# Tuning a minibinder against lysine-specific demethylase 6A

The target was lysine-specific demethylase 6A from Polyphaga, possibly just one domain of the protein. Its site was a largely helical surface, rich in aromatic side chains and leucines.

Target sequence: MSKTTSRAEDTDDISMTAQELHVLSELDSRQYGFLLLNLPENSKKKALVQKAVKYLQMMVVQARRQQKVQNENEPNNCQMKNISIDPKTWVKLGHFHLLLEDYRKALSAYQMFYKTQAENHWQDTTFLYGLGLVYFHFNAFQW

Starting 70-residue minibinder: SLSEEQKINLKKAEDFMTELLERFKLSEEAIEMAREFIREARKAETEEELKKASELFKKAFEKIMEELDN

A model of the two together, with the target as the first chain:
């Protein structure tokens, strides 16, 4: 798939190969401390994770814009379903930010997952592990 | 003494540990480790006490995650 993917949104278009998506699909909080993205030998994988963060953040921004427009057009009535983001978007953002050692952004993303999945988040052990690592980090590095 | 931000972060860690204890059936060892952290977190007023609480959090949290993986 080396052809140009021309789309209506040409600016900031982010594309990923199937292999890149596969690599990303295997990354979660459990690699923290083992996959050291800030080492020079991991610079390629770090760039891939940073690209994934930008992609997911763009999806979140677009979903929020569409939800805002819809709320203004349909203030009540069956507007609930439509532009919802895949719930796993937040936990993936949390994992990627954690692996990049962006702890405040990881916390923010994990907290959004907690809010949007209040009954199901306790079943996701990689989420629990990532959130705990973030809380530990904030308490360990404030001296 | 601890800053307001440090107190907030320590309280968040305490609440998280409390929720783990409420949600999961854990061994007596994990429960006691978690309770030890909570006791130290509640009385921590200095940076040294914060360090002690942080180490206890890490030990309890690692034990709990090991049990949840099984």
């Amino acid at each position: 798939m080396s052809k140009t993917t021309s789309r209506a949104e040409d600016t900031d278009d982010i594309s990923m190969t199937a292999q890149e998506l596969h690599v990303l699909s295997e990354l979660d909080s459990r690699q923290y401390g083992f996959l050291l993205l800030n080492l020079p030998e991991n610079s390629k994988k770090k760039a891939l994770v940073q690209k994934a963060v930008k992609y997911l953040q763009m999806m979140v921004v677009q979903a929020r814009r569409q939800q805002k427009v819809q709320n203004e057009n349909e203030p009540n009535n069956c507007q609930m379903k439509n532009i919802s983001i895949d719930p796993k978007t937040w936990v993936k953002l949390g994992h990627f930010h954690l692996l990049l050692e962006d702890y405040r952004k990881a916390l923010s993303a994990y907290q959004m997952f907690y809010k949007t999945q209040a009954e199901n988040h306790w079943q996701d052990t990689t989420f629990l592990y990532g959130l705990g690592l973030v809380y530990f980090h904030f308490n360990a590095f404030q001296w | 003494s601890l800053s307001e931000e440090q107190k907030i972060n320590l309280k968040k860690a305490e609440d998280f540990m409390t929720e783990l204890l409420e949600r999961f059936k854990l061994s007596e060892e994990a429960i006691e480790m978690a309770r030890e952290f909570i006791r130290e977190a509640r009385k921590a007023e200095t940076e040294e006490e914060l360090k002690k609480a942080s180490e206890l959090f890490k030990k309890a949290f690692e034990k709990i995650m090991e049990e949840l993986d099984n």

The binder's first and third helices lay against target residues from Trp122 to Gln142, while its Glu5 and Asp69 formed salt bridges with target Arg104 and Arg30. All structures and binding effects here were computed, not measured. Each candidate applied its swaps to the incumbent, the best design so far.

## Candidate 1

Methionine in place of Glu5, arginine in place of Lys51 and proline in place of Phe61 brought a large predicted loss. The model could not place this binder reliably. Glu5 had paired with target Arg104, and Phe61 had rested on target Tyr129 and Gly132. Proline probably disturbed the third helix as well.

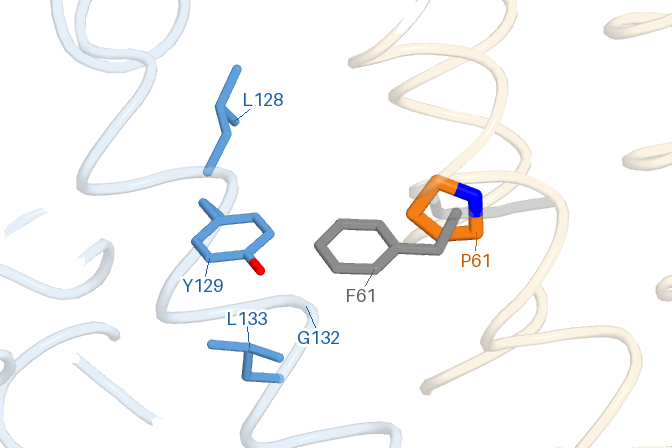
Proline in place of Phe61, overlaid on the earlier pose near target Tyr129 and Gly132, with the old side chain gray, the new orange and target residues blue. Here and below, any dashes link polar atoms that lie close in one sampled model; the description keeps to bonds found in a majority of the models.

## Candidate 2

With tyrosine in place of Glu19 and asparagine in place of Glu47, predicted binding was reduced. Glu19 had leaned on target Trp122, while Glu47 only grazed target Gln142. The new pose was too uncertain to show why.

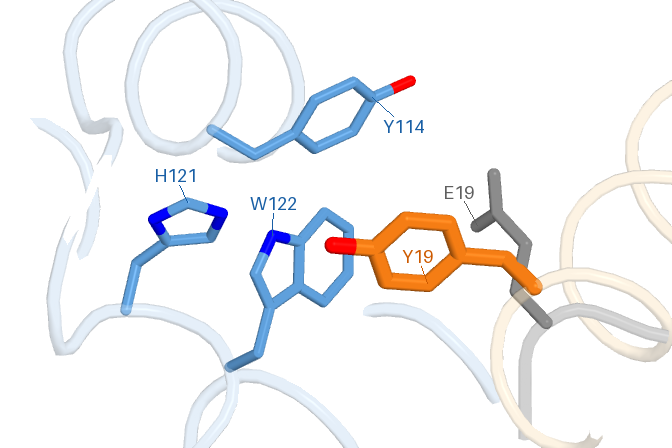
Tyrosine in place of Glu19, with target Tyr114, His121 and Trp122.

## Candidate 3

Aspartate in place of Glu19, leucine in place of Ser54 and glutamine in place of Phe61 were strongly disfavored by the calculation. No dependable pose emerged. Glutamine may have been a poor substitute for a flat, nonpolar ring, and leucine may have crowded target Asn139 and Ala140, where serine had fitted.

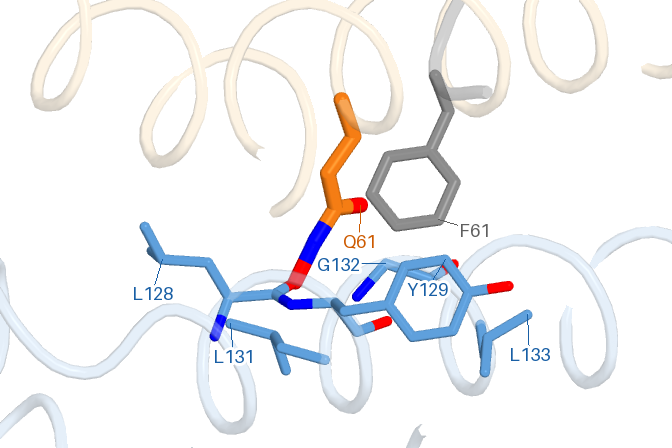
Glutamine in place of Phe61, with target Leu128, Tyr129 and Gly132.

## Candidate 4

Isoleucine in place of Leu10, leucine in place of Glu19 and alanine in place of Phe61 made a design far inferior by the score. Its placement was unresolved. Alanine could hardly cover target Tyr129 and Gly132 as the ring had, though the other swaps may have contributed.

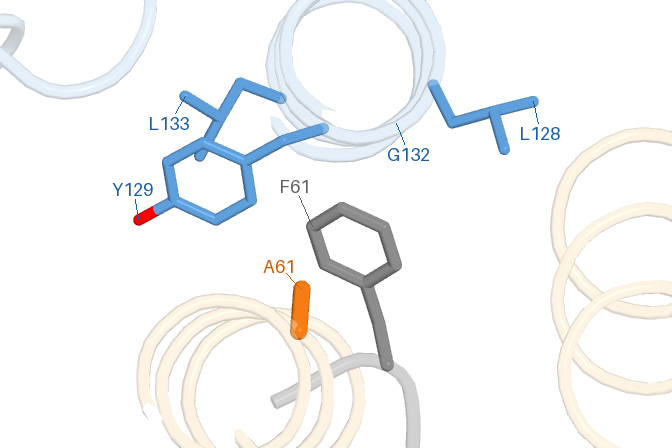
Alanine in place of Phe61, with target Tyr129, Gly132 and Leu133.

## Candidate 5

Serine in place of Asn9 and valine in place of Phe16 left the binder much less likely to bind, by the model. Asn9 had met target Phe138, and Phe16 had spanned target Leu131, Gly132 and Tyr135. Both replacements were shorter and perhaps fell short of those partners, but no clear pose showed this.

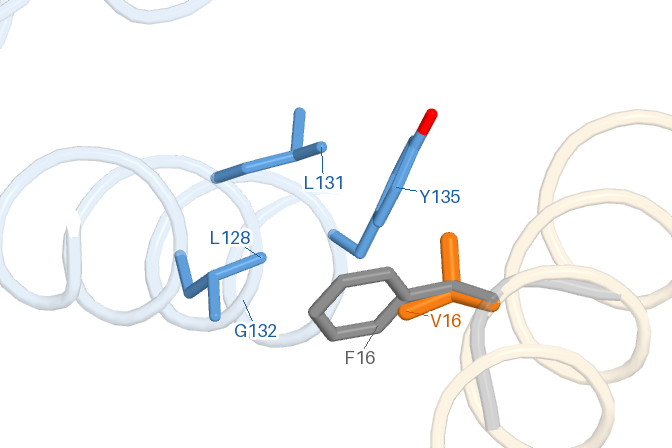
Valine in place of Phe16, overlaid on the earlier pose near target Leu131, Gly132 and Tyr135.

## Candidate 6

Histidine in place of Arg23 and valine in place of Leu68 brought a large predicted gain. His23 kept arginine's packing against target Trp122 and added a hydrogen bond to it, while position 68 merely shifted its light touch from target Leu128 to Thr125. The compact, polar ring seemed the likelier cause, although it was not tested alone. This became the incumbent.

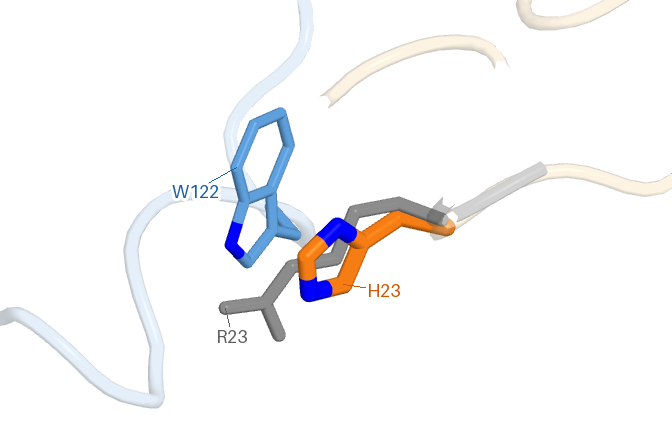
Histidine in place of Arg23, with target Trp122.

## Candidate 7

Predicted binding fell sharply with threonine in place of Leu10 and tryptophan in place of Glu19. Leu10 had shared a backbone hydrogen bond with target Asn139. Threonine may have weakened the helix there, or tryptophan crowded target Trp122; the pose was too doubtful to tell.

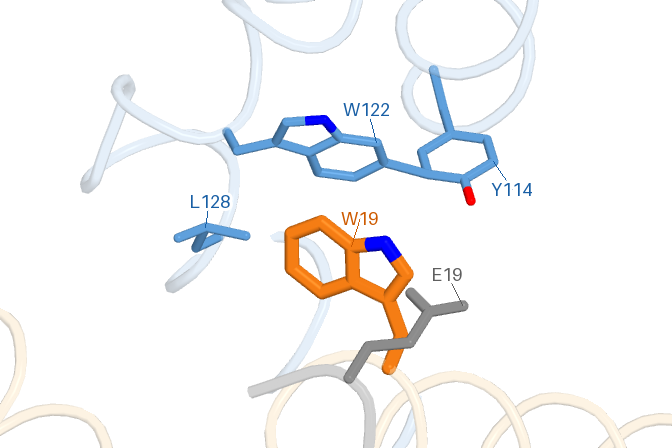
Tryptophan in place of Glu19, with target Tyr114, Trp122 and Leu128.

## Candidate 8

Histidine in place of Asn9 and glycine in place of His23 were heavily disfavored by the calculation. His9 only brushed target Leu107 and Asn139, giving up asparagine's packing on Phe138 and its backbone hydrogen bond with Asn139. Gly23 lost hold of target Trp122. New packing between binder Leu50 and target Asn139 apparently could not compensate.

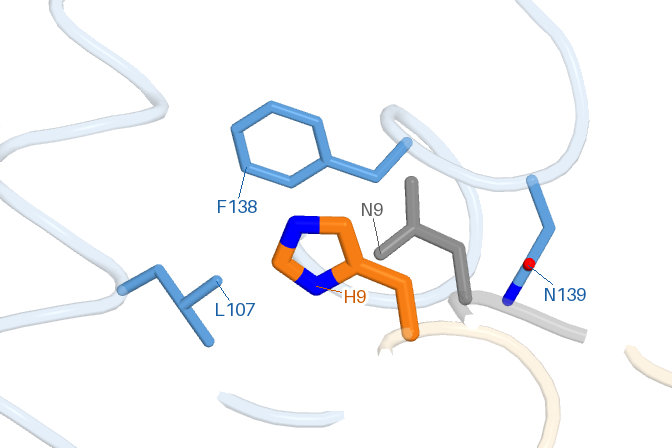
Histidine in place of Asn9, with target Leu107, Phe138 and Asn139.

## Candidate 9

Valine in place of Phe24 and proline in place of Leu50 produced a large predicted loss. The binder found no settled position. Phe24 had reached from a loop to target Trp122 and Leu128, perhaps too far for valine. Leu50 had made little contact, but proline could have bent its helix.

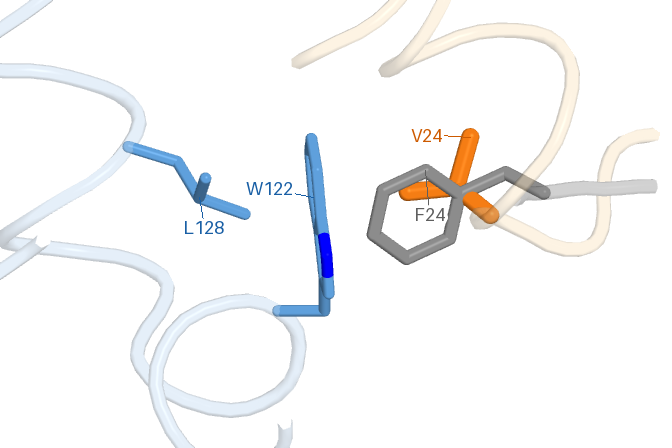
Valine in place of Phe24, with target Trp122 and Leu128.

## Candidate 10

Serine in place of Leu10 and isoleucine in place of Ser54 proved far inferior by the score. Both original residues had met target Asn139. Losing bulk at one position and adding it at the other may have spoiled that fit, though the model offered no trustworthy arrangement.

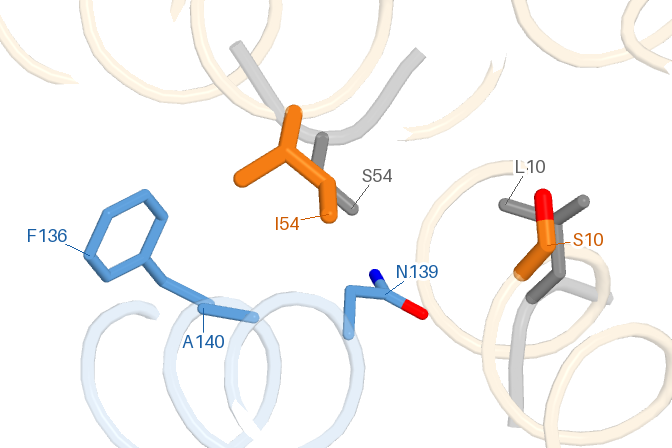
Serine in place of Leu10 and isoleucine in place of Ser54, with target Phe136, Asn139 and Ala140.

## Candidate 11

With arginine in place of Lys7, glutamine in place of Lys12 and histidine in place of Phe24, predicted binding was improved. Position 7 stayed clear of the target, and Gln12 lay against target Tyr135 as lysine had. His24 still packed against target Trp122 and now hydrogen-bonded to its backbone, which phenylalanine's ring could not do.

Binder Leu20 took over the contact with target Leu128, while His23 lost its hydrogen bond. His24 plausibly helped, but the swaps were not separated. All three passed into the new incumbent.

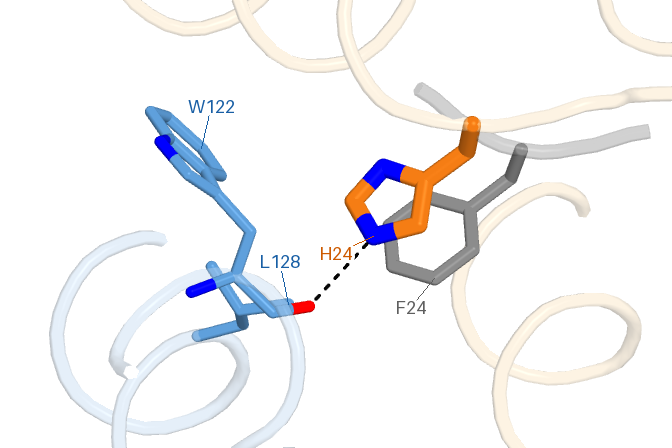
Histidine in place of Phe24, with target Trp122 and Leu128.

## Candidate 12

Leucine in place of both Phe57 and Phe61 made binding much less likely, by the model. No convincing pose remained. Both rings had covered target Gly132, with Phe57 also reaching Phe136 and Phe61 reaching Leu128 and Tyr129. Glycine leaves a flat, exposed patch on a helix, which rings probably covered better than branched side chains.

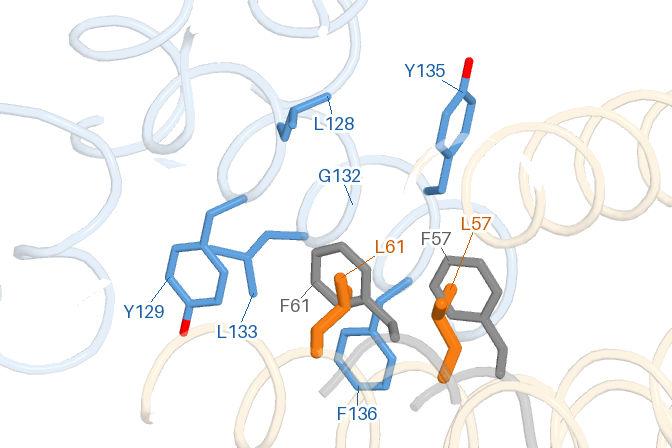
Leucine in place of Phe57 and Phe61, with target Tyr129, Gly132 and Phe136.

## Candidate 13

The calculation strongly disfavored valine in place of Leu20 with glutamine in place of Met65. Leu20 had contacted target Trp122 and Leu128; Met65 had lain along target Thr125, Leu128 and Tyr129. The new placement was uncertain, but a shorter side chain and a more polar one plausibly weakened this hydrophobic cluster.

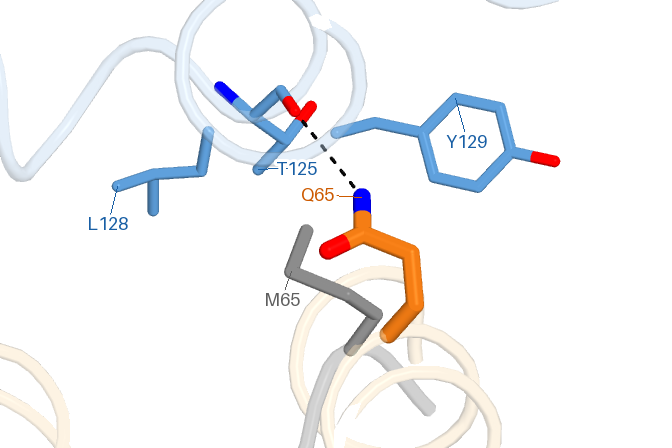
Glutamine in place of Met65, with target Thr125, Leu128 and Tyr129.

## Candidate 14

Tyrosine in place of Phe16 and leucine in place of Val68 gave a predicted gain. Tyr16 preserved the packing on target Leu131, Gly132 and Tyr135 and added a hydrogen bond to the backbone of Leu128. The restored Leu68 grazed target Thr125 and Leu128. Binder Phe61 also reached target Leu133, while Met65 left Thr125. Either swap could have helped, and both entered the incumbent.

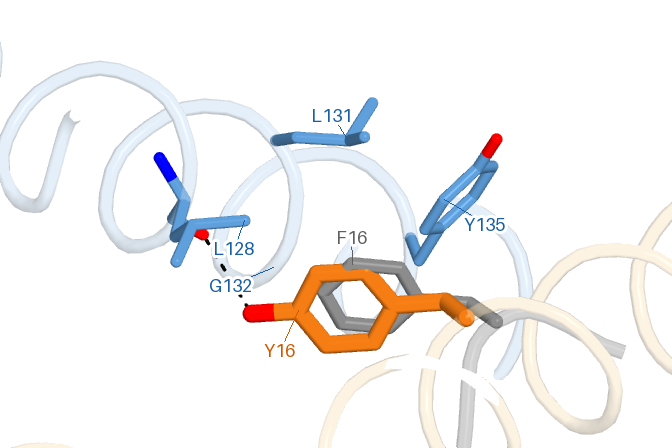
Tyrosine in place of Phe16, with target Leu128, Leu131, Gly132 and Tyr135.

## Candidate 15

Tyrosine in place of Leu20 and alanine in place of Leu50 greatly reduced predicted binding. The complex was poorly defined. As with valine earlier, the loss hinted that leucine's shape suited the space beside target Leu128, although trimming Leu50 might instead have loosened the binder's fold.

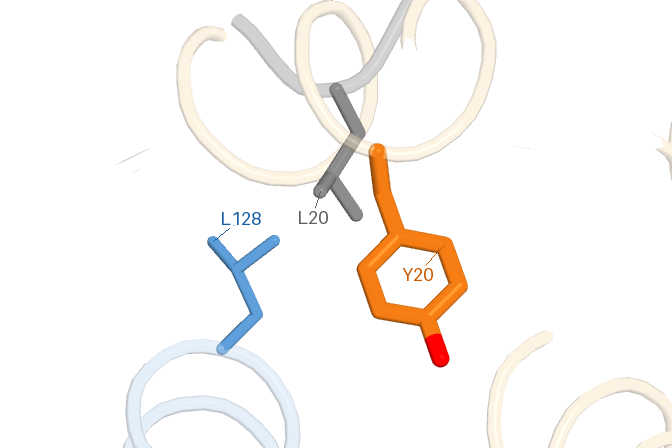
Tyrosine in place of Leu20, with target Leu128.

## Candidate 16

With phenylalanine in place of Tyr16 and tyrosine in place of Phe37, predicted binding was essentially unchanged. Phe16 lost the hydrogen bond but packed against target Leu128 alongside its other partners, and binder Met65 regained target Thr125. Position 37 stayed off the interface. This suggested that the ring at 16 mattered more than its hydroxyl. The incumbent stayed.

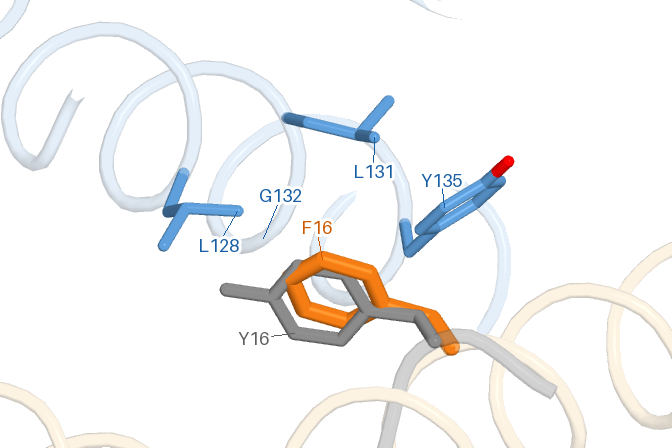
Phenylalanine in place of Tyr16, with target Leu128, Leu131, Gly132 and Tyr135.

## What the target wanted

Candidate 14 was the best design, far superior to the start by the score and with a confidently predicted interface. It carried Arg7, Gln12, Tyr16, His23 and His24.

Final sequence: SLSEEQRINLKQAEDYMTELLEHHKLSEEAIEMAREFIREARKAETEEELKKASELFKKAFEKIMEELDN

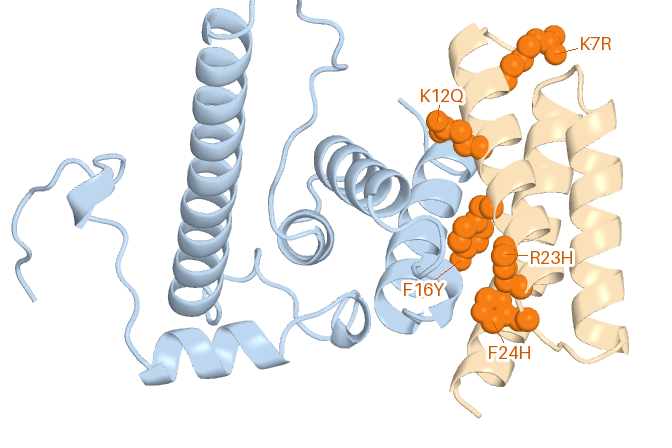
The final complex, with the target pale blue, the binder pale orange and side chains that differ from the start as orange spheres.

The predictions favored aromatic rings around target Gly132: phenylalanine at binder positions 57 and 61, and tyrosine or phenylalanine at 16. Beside target Trp122, they favored histidines at 23 and 24, able to both pack and hydrogen-bond. Binder Leu20 and Met65 supplied nonpolar cover for target Leu128. The best design also kept Asn9 and Leu10 by target Asn139, a small serine at 54, and the salt bridges from Glu5 and Asp69.

Designs that replaced the central rings with nonaromatic side chains, put proline in the third helix, enlarged Ser54 or changed Glu19 were all disfavored. Because swaps always came in groups, these were patterns to avoid rather than verdicts on single residues.